Target, an acyl carrier protein from Methylococcaceae: MDKNTVIAQLAAHLQHSAPEQTGELTPDTPLLDDWFAHSMEVIQMVLFLEQRFGIKLGDADISADNFETLDALSDFVLAKLAG

Starting nanobody: EVQLVESGGGLVRAGGSLRLSCAASLRFDDDNSYVMGWFRQDPGKEREFVAAILVSSRVSSYPDSVKGRFTISKDNARNAVYLQMNNLKPEDTAVYYCAVDIQGDPHYFEFDYWGQGTQVTVSS

In silico complex, binder last:
Amino acid sequence: MDKNTVIAQLAAHLQHSAPEQTGELTPDTPLLDDWFAHSMEVIQMVLFLEQRFGIKLGDADISADNFETLDALSDFVLAKLAG
Amino acid sequence: EVQLVESGGGLVRAGGSLRLSCAASLRFDDDNSYVMGWFRQDPGKEREFVAAILVSSRVSSYPDSVKGRFTISKDNARNAVYLQMNNLKPEDTAVYYCAVDIQGDPHYFEFDYWGQGTQVTVSS
């Protein structure tokens, strides 16, 4: 699975789970203040990642470095898949 | 039908600690997509999210108001979740509720089952 496909799937989840967000969503868009403003959105993304990609996350994987942009999050997903 | 029973509430002085328990009638295992949560509410106010844990992975999340002081955990053998509350403040006074989302929809959480609540009172 390539990185652009992962990014597209992540973006689709965010747009579906937060339809009231109107900001532009690019691979470099900062997510922590808007799209992950509430801690429940992070749990939603974790569940999506586990269901869509078959990976399992732990508390140590939940970090600003991994969740700050779609570019970072997609790299994390690909690393877990290679693992 | 899911039943949730909270316990462990009480009166504690500011700076103290309490541990809440929520016993669930559903079976926890790592294949379930359940989200367990703790919420709190004073009468006449909106319910406030306090903590959540994804049962399948043990990933937890907290709002800034309690981050670093509260910890949610699960015990699969007892089908229970816990809320460890440290460094309690008078502002933490509320009825605390345990809740569960059993649907497993990553786009929208709906907490369909709630406990009856346990009172936590923090005195200065």

The site took in helical target residues H13, H16, S17, S39, M40, V42, I43, Q44, V46, L47, F48, E50, Q51 and D59, along with loop residues I55, K56, L57, G58 and I62. Numbering runs sequentially along each chain, and mutated positions always belong to the nanobody. All complexes were modelled, and all binding outcomes are predictions drawn from those models.

Round 1 changed S to F at position 33 in CDR1 and F to I at position 109 in CDR3. The starting nanobody had no dependable placement, so neither old residue had assignable contacts. The modelled interface improved, and this became the running best. F33 rested against target L47 and Q51, and I109 against target M40, I43, Q44 and L47. Both plausibly covered exposed hydrophobic helix surface, though their contributions could not be separated.

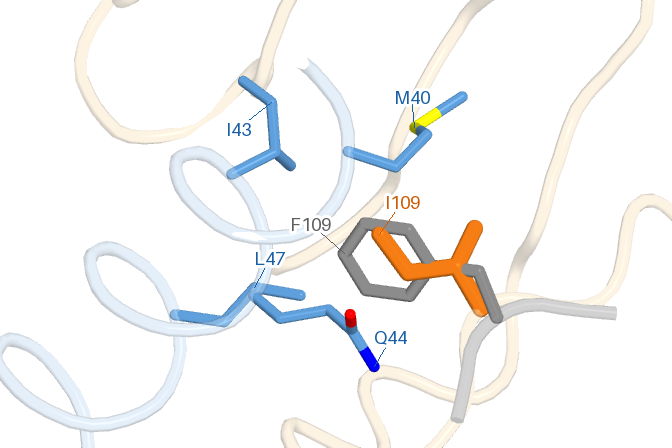
F to I at position 109 beside target M40, I43, Q44 and L47, with the old side chain gray, the new one orange and target residues blue. The close-ups each come from a single predicted structure, whose polar contacts are dashed; the description keeps to bonds found in a majority of the models.

Round 2 changed F to S at position 33, S to T at 60, H to P at 107 and Y to N at 108. F33 had covered target L47 and Q51, S60's backbone had hydrogen-bonded to target D59, and Y108 had grazed target Q44. H107 had contacted target H13 and H16, with hydrogen bonds to H13 and, through its backbone, Q44. Predicted binding was severely impaired, and no reliable pose remained. Losing the aromatic ring at 33 or constraining CDR3 with proline could each have contributed.

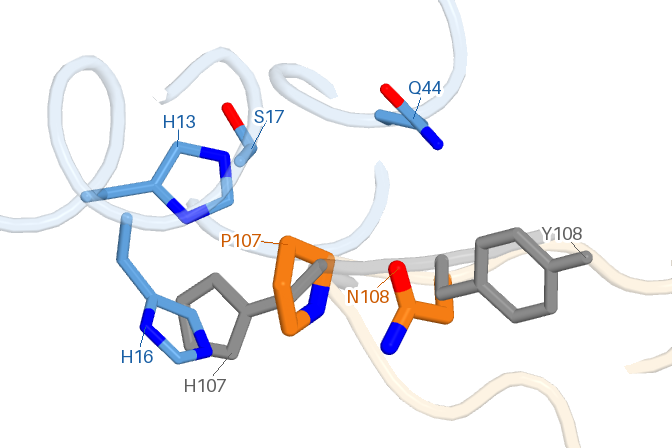
H to P at position 107 and Y to N at 108, with target H13, H16, S17 and Q44.

Round 3 changed A to N at position 52, V to N at 59, S to K at 60 and G to L at 104. A52 had lightly touched target M40, and V59 had nestled among target V46, L57, G58 and I62. The backbones of S60 and G104 had bonded to target D59 and Q51, respectively. The modelled interface deteriorated sharply, leaving the placement uncertain. Larger side chains at 52 and 104 may have crowded close approaches to the target.

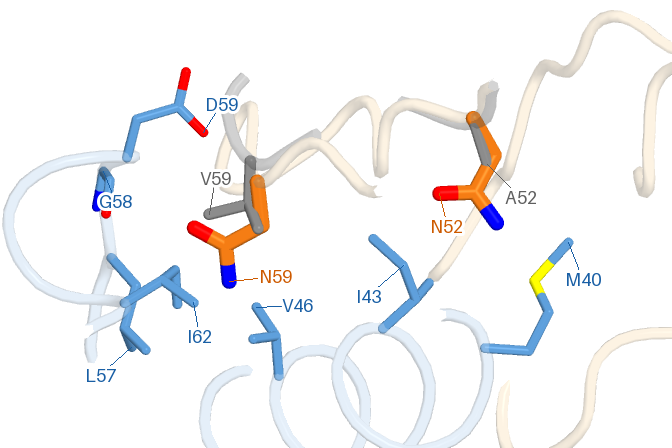
V to N at position 59 and A to N at 52, overlaid on the earlier pose, with target M40, I43, V46 and D59 among the residues drawn.

In round 4, D went to E at position 30 and S to E at 57. D30 had made a backbone hydrogen bond with target K56, while S57 had skimmed target V46, E50 and L57. The pair was predicted to impair binding and gave no trustworthy pose. A carboxylate at 57 may have been repelled by target E50.

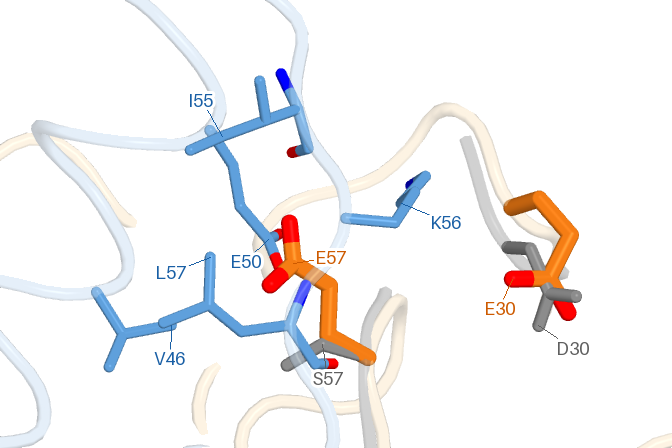
S to E at position 57 and D to E at 30, overlaid on the earlier pose, with target V46, E50, I55, K56 and L57.

Round 5 made one mutation, A to D at position 52, where the CDR2 alanine had just reached target M40. The modelled interface deteriorated and lost its defined pose. Aspartate probably brought both extra bulk and a poorly solvated charge to a hydrophobic spot.

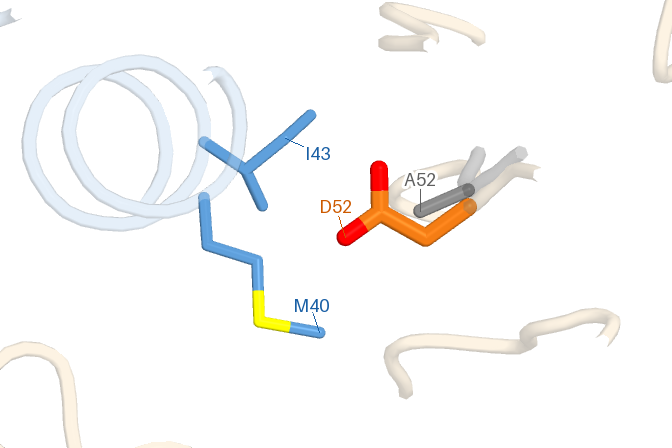
A to D at position 52, with target M40 and I43.

Round 6 changed D to L at position 30, whose backbone had bonded to target K56, and L to Y at 54, which had lain against target V46 and L47. Predicted binding suffered heavily, with no settled placement. Tyrosine may have been too large for the leucine's space, although removing the acid near target K56 could also have mattered.

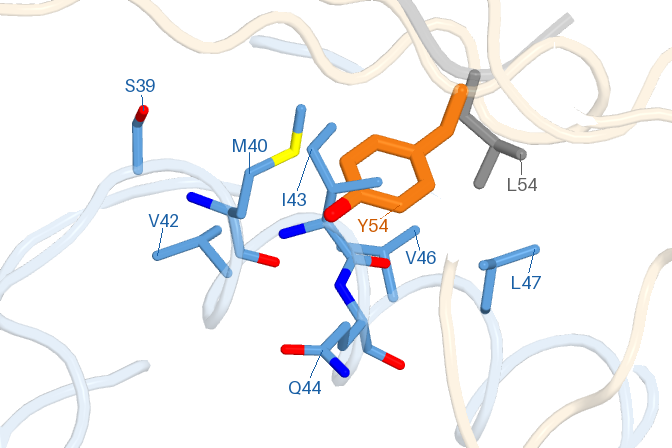
L to Y at position 54, overlaid on the earlier pose, with target I43, V46, L47 and their neighbours.

Round 7 paired V to W at position 59 with Y to S at 108. The valine had contacted target V46, L57, G58 and I62, and the tyrosine had only brushed target Q44. The modelled interface deteriorated, and the nanobody could not be placed reliably. Tryptophan's double ring may have overfilled the space at 59.

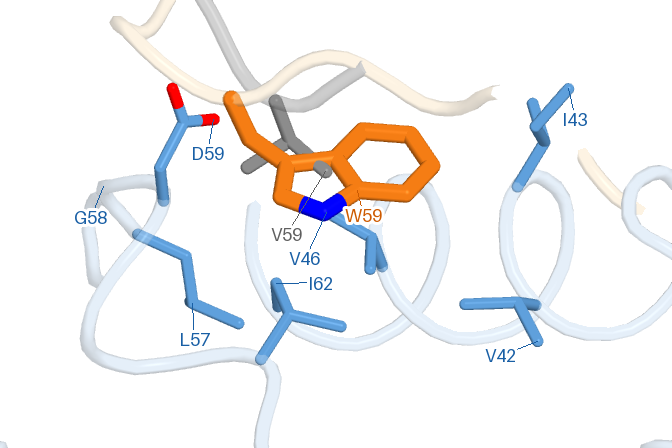
V to W at position 59, with target V46, L57, G58, D59 and I62 among the residues drawn.

Round 8 changed S to N at position 61, P to V at 106, H to Y at 107 and Y to G at 108. S61 had hydrogen-bonded to target S39 and touched I43, while P106 had leaned on target L47, F48 and Q51. H107 had engaged target H13, H16 and Q44, the last also grazed by Y108. These mutations were predicted to impair binding, and the pose became indeterminate. Removing a proline and adding a glycine may have loosened CDR3.

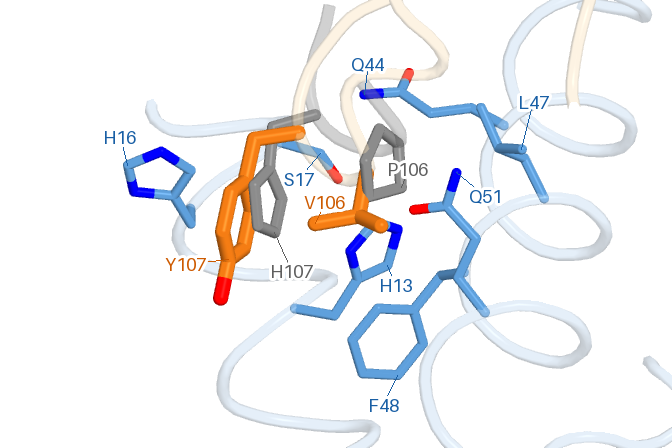
P to V at position 106 and H to Y at 107, with target H13, H16, S17, Q44, L47, F48 and Q51.

Round 9 changed L to R at position 54, S to A at 56, S to D at 57 and F to L at 111. L54 had covered target V46 and L47, and F111 target M40. S56 had hydrogen-bonded to target E50 and K56, with S57 lying close to E50. The modelled interface deteriorated, with no credible pose. A charge on the hydrophobic patch and poorer pairing with target E50 were both possible causes.

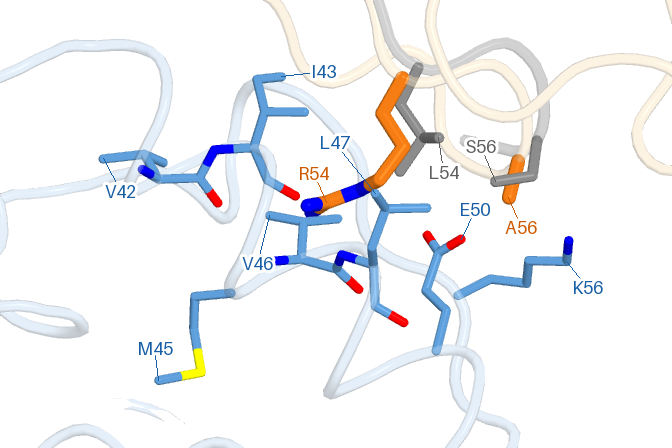
L to R at position 54 and S to A at 56, overlaid on the earlier pose, with target V46, L47, E50, K56 and nearby residues.

In round 10, D became T at position 31 and I became Y at 109. D31 had no persistent target contact, whereas I109 had spanned target M40, I43, Q44 and L47. Binding was predicted to weaken, and the placement was unresolved. Since the start had also carried an aromatic residue at 109, this surface may suit a compact aliphatic one better.

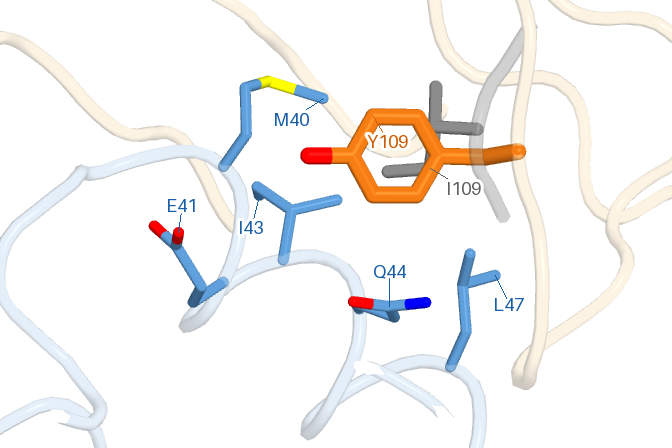
I to Y at position 109, with target M40, E41, I43, Q44 and L47.

Round 11 tested S to N at position 60, where the backbone had bonded to target D59. The modelled interface deteriorated and no longer held a clear pose. The contacts did not explain this, since asparagine could in principle make the same bond.

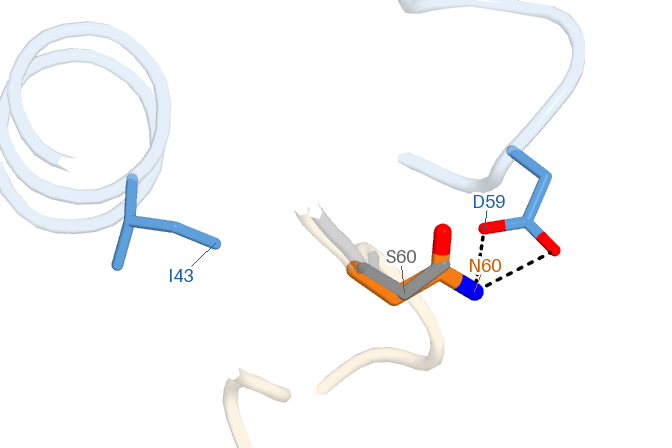
S to N at position 60, with target I43 and D59.

Round 12 tested S to R at position 56, where the serine had hydrogen-bonded to target E50 and, by its backbone, target K56. The mutation was predicted to improve binding and joined the running best. R56 formed a salt bridge with target E50, and nanobody D30 exchanged its backbone bond to target K56 for a salt bridge. Complementary charges probably accounted for the gain.

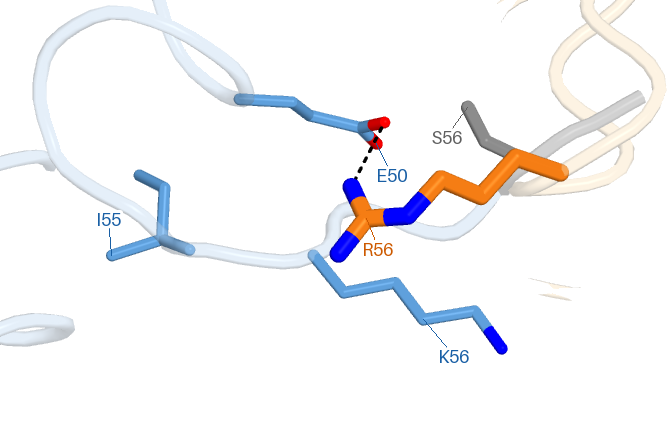
S to R at position 56, with target E50, I55 and K56.

Round 13 changed R to Y at position 56, the residue paired with target E50. The modelled interface deteriorated. Y56 lay against target E50 and K56, but its own salt bridge and that of nanobody D30 were gone. Added packing elsewhere, including nanobody L54 against target I43, apparently did not make up for them.

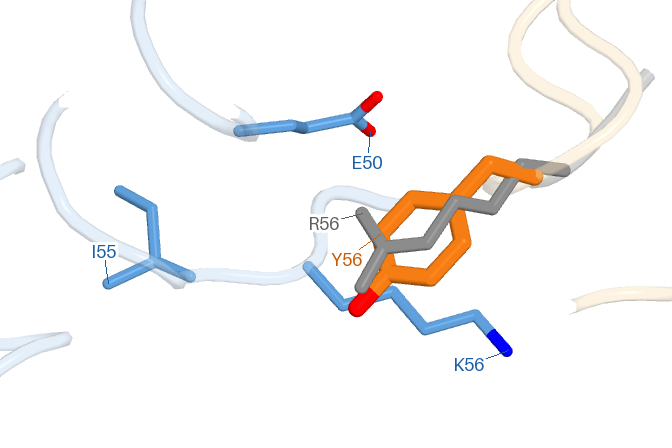
R to Y at position 56, with target E50, I55 and K56.

Round 14 changed F to L at position 33, which had covered target L47, E50 and Q51, and F to Y at 111, which had met target M40. Predicted binding fell steeply, and no dependable pose emerged. Leucine may have covered too little surface, or the new hydroxyl may have fitted poorly beside the methionine.

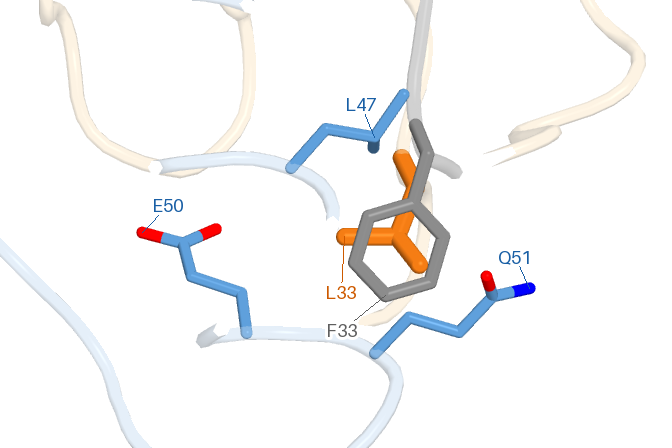
F to L at position 33, with target L47, E50 and Q51.

Round 15 changed S to R at position 57, where the serine had by then gained a hydrogen bond to target E50. Binding was predicted to be impaired. R57 formed a salt bridge with target E50 and bonded to the backbone of target L57. However, nanobody D30 lost its salt bridge, F33 its contact with target E50, and V59 its contact with target L57. The long side chain seemed to unsettle its neighbours while competing for an acid already paired.

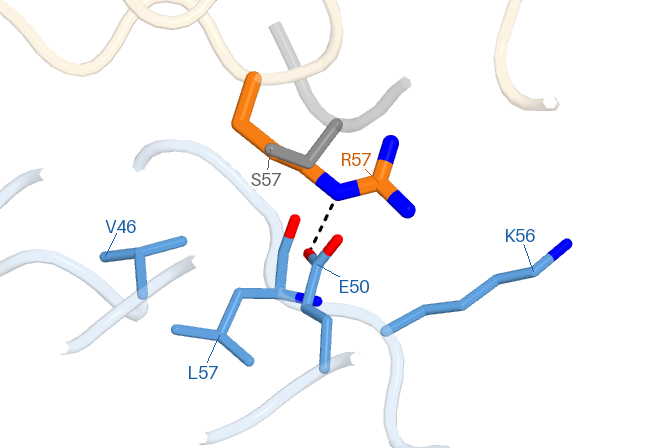
S to R at position 57, with target V46, E50, K56 and L57.

Round 16 combined F to Y at position 33 with G to V at 104. F33 had rested on target L47, E50 and Q51, and G104's backbone had bonded to that Q51. The modelled interface deteriorated. Y33 kept the same contacts, but V104 made no lasting ones, and nanobody P106 left target L47 as Q103 engaged L47 and Q51. This suggested that replacing the glycine had reshaped CDR3.

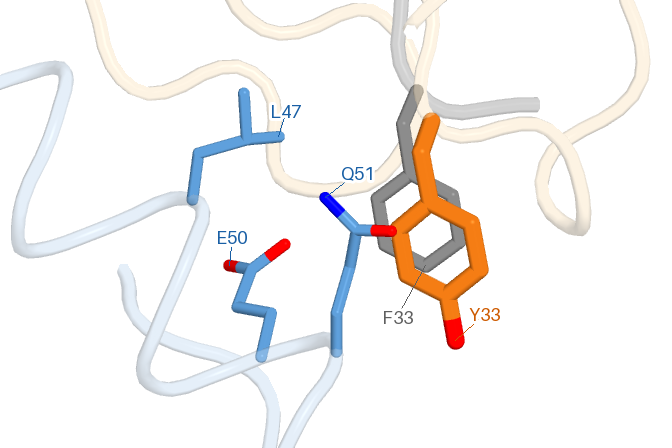
F to Y at position 33, with target L47, E50 and Q51.

Round 17 changed S to T at position 60 and S to E at 61. S60's backbone had bonded to target D59, while S61 had bonded to the backbone of target S39 and touched I43. The modelled interface improved, and both mutations were carried forward. T60 added a side-chain hydrogen bond to target D59. E61 bonded to target S39 and reached along V42 and I43, and nanobody Y62 gained a backbone bond to S39. Either mutation could have helped, and the threonine's showing here suggested that round 2 had suffered from its other mutations.

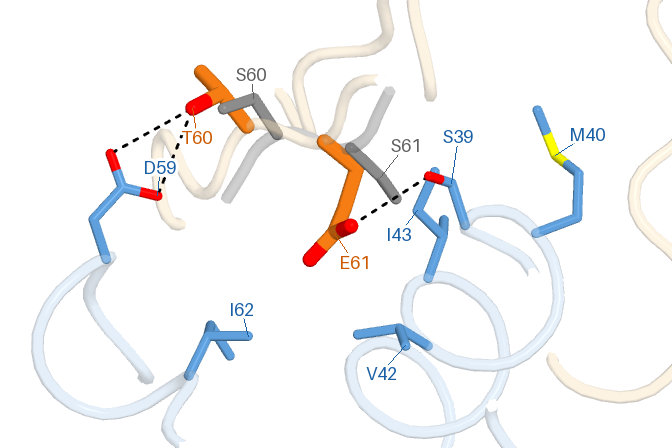
S to E at position 61 and S to T at 60, with target S39, M40, V42, I43, D59 and I62.

Round 18 changed F to L at position 28, R to K at 58, V to H at 59 and H to V at 107. F28 had no steady contact, R58 had grazed target D59, and V59 had sat near target V46 and I62. H107 had bonded to target H13, S17 and Q44 and touched H16. The set was predicted to improve binding and became the running best. H59 hydrogen-bonded to target D59 while touching I62, and V107 kept the H16 contact and the backbone bond to Q44. L28 and K58 behaved like their predecessors, while T60 lost its backbone bond to target D59. The histidine's mix of polar and packing contacts may have helped, but no mutation was isolated.

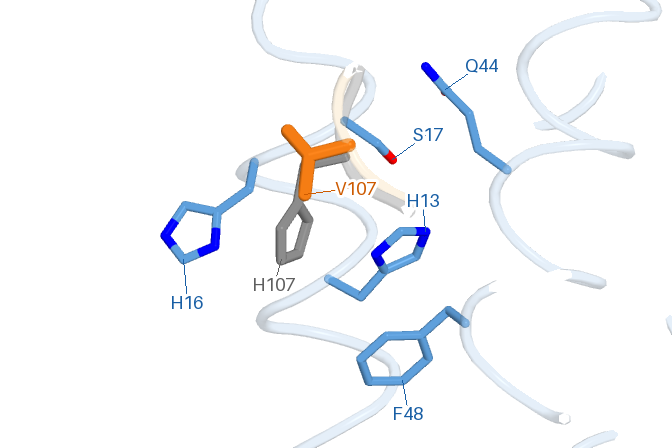
H to V at position 107, with target H13, H16, S17, Q44 and F48.

Round 19 changed A to V at position 52, S to D at 57, T to D at 60 and D to M at 105. All had made only light contacts: A52 with target I43, S57 with the region around target E50 and D59, T60 with target D59, and D105 with target L47. The modelled interface deteriorated badly, and its pose was lost. New acids facing target E50 and D59 probably caused repulsion, perhaps compounded by crowding at 52.

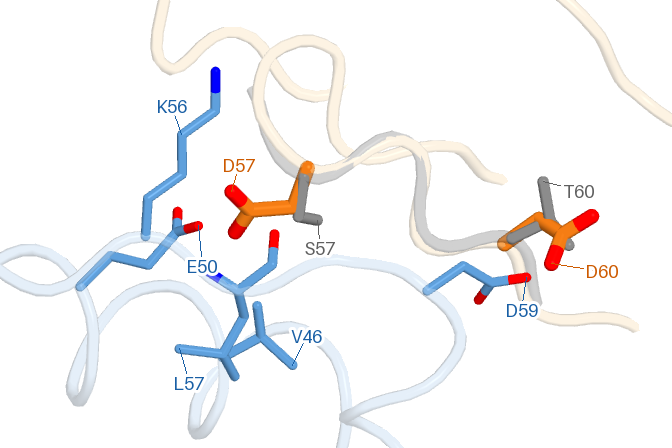
S to D at position 57 and T to D at 60, overlaid on the earlier pose, with target V46, E50, K56, L57 and D59.

The best design overall came from round 18 and kept the mutations of rounds 1, 12 and 17. It had a confidently modelled interface and was predicted to bind far better than the start.

Final nanobody: EVQLVESGGGLVRAGGSLRLSCAASLRLDDDNFYVMGWFRQDPGKEREFVAAILVRSKHTEYPDSVKGRFTISKDNARNAVYLQMNNLKPEDTAVYYCAVDIQGDPVYIEFDYWGQGTQVTVSS

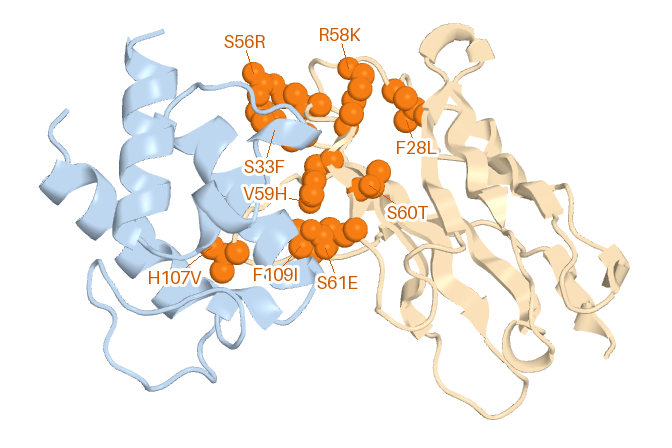
The final complex, with the target pale blue, the nanobody pale orange and side chains that differ from the start as orange spheres.

The predictions favored hydrophobic cover over target M40, I43, V46, L47 and F48. Nanobody F33, L54, P106, I109 and F111 supplied it, helped by V35 and framework F49. Around that core, they favored arginine at 56 for target E50, the clearest gain from a single mutation. With less certain individual credit, they also favored histidine at 59 for target D59, threonine at 60, and glutamate at 61 for target S39. Nanobody G104 and V107 held target Q51 and Q44 through backbone bonds, and position 107 did not need its bonds to target H13 and S17.

The models argued for keeping positions 52, 57 and 104 small. They disfavored charges against the hydrophobic patch, acids facing target E50 or D59, a second arginine at 57, asparagine at 60, and large aromatics at 54, 59 or 109. Many of those warnings came from combined mutations, so the firmest concerned aspartate at 52, tyrosine at 56, arginine at 57 and asparagine at 60, each tested alone.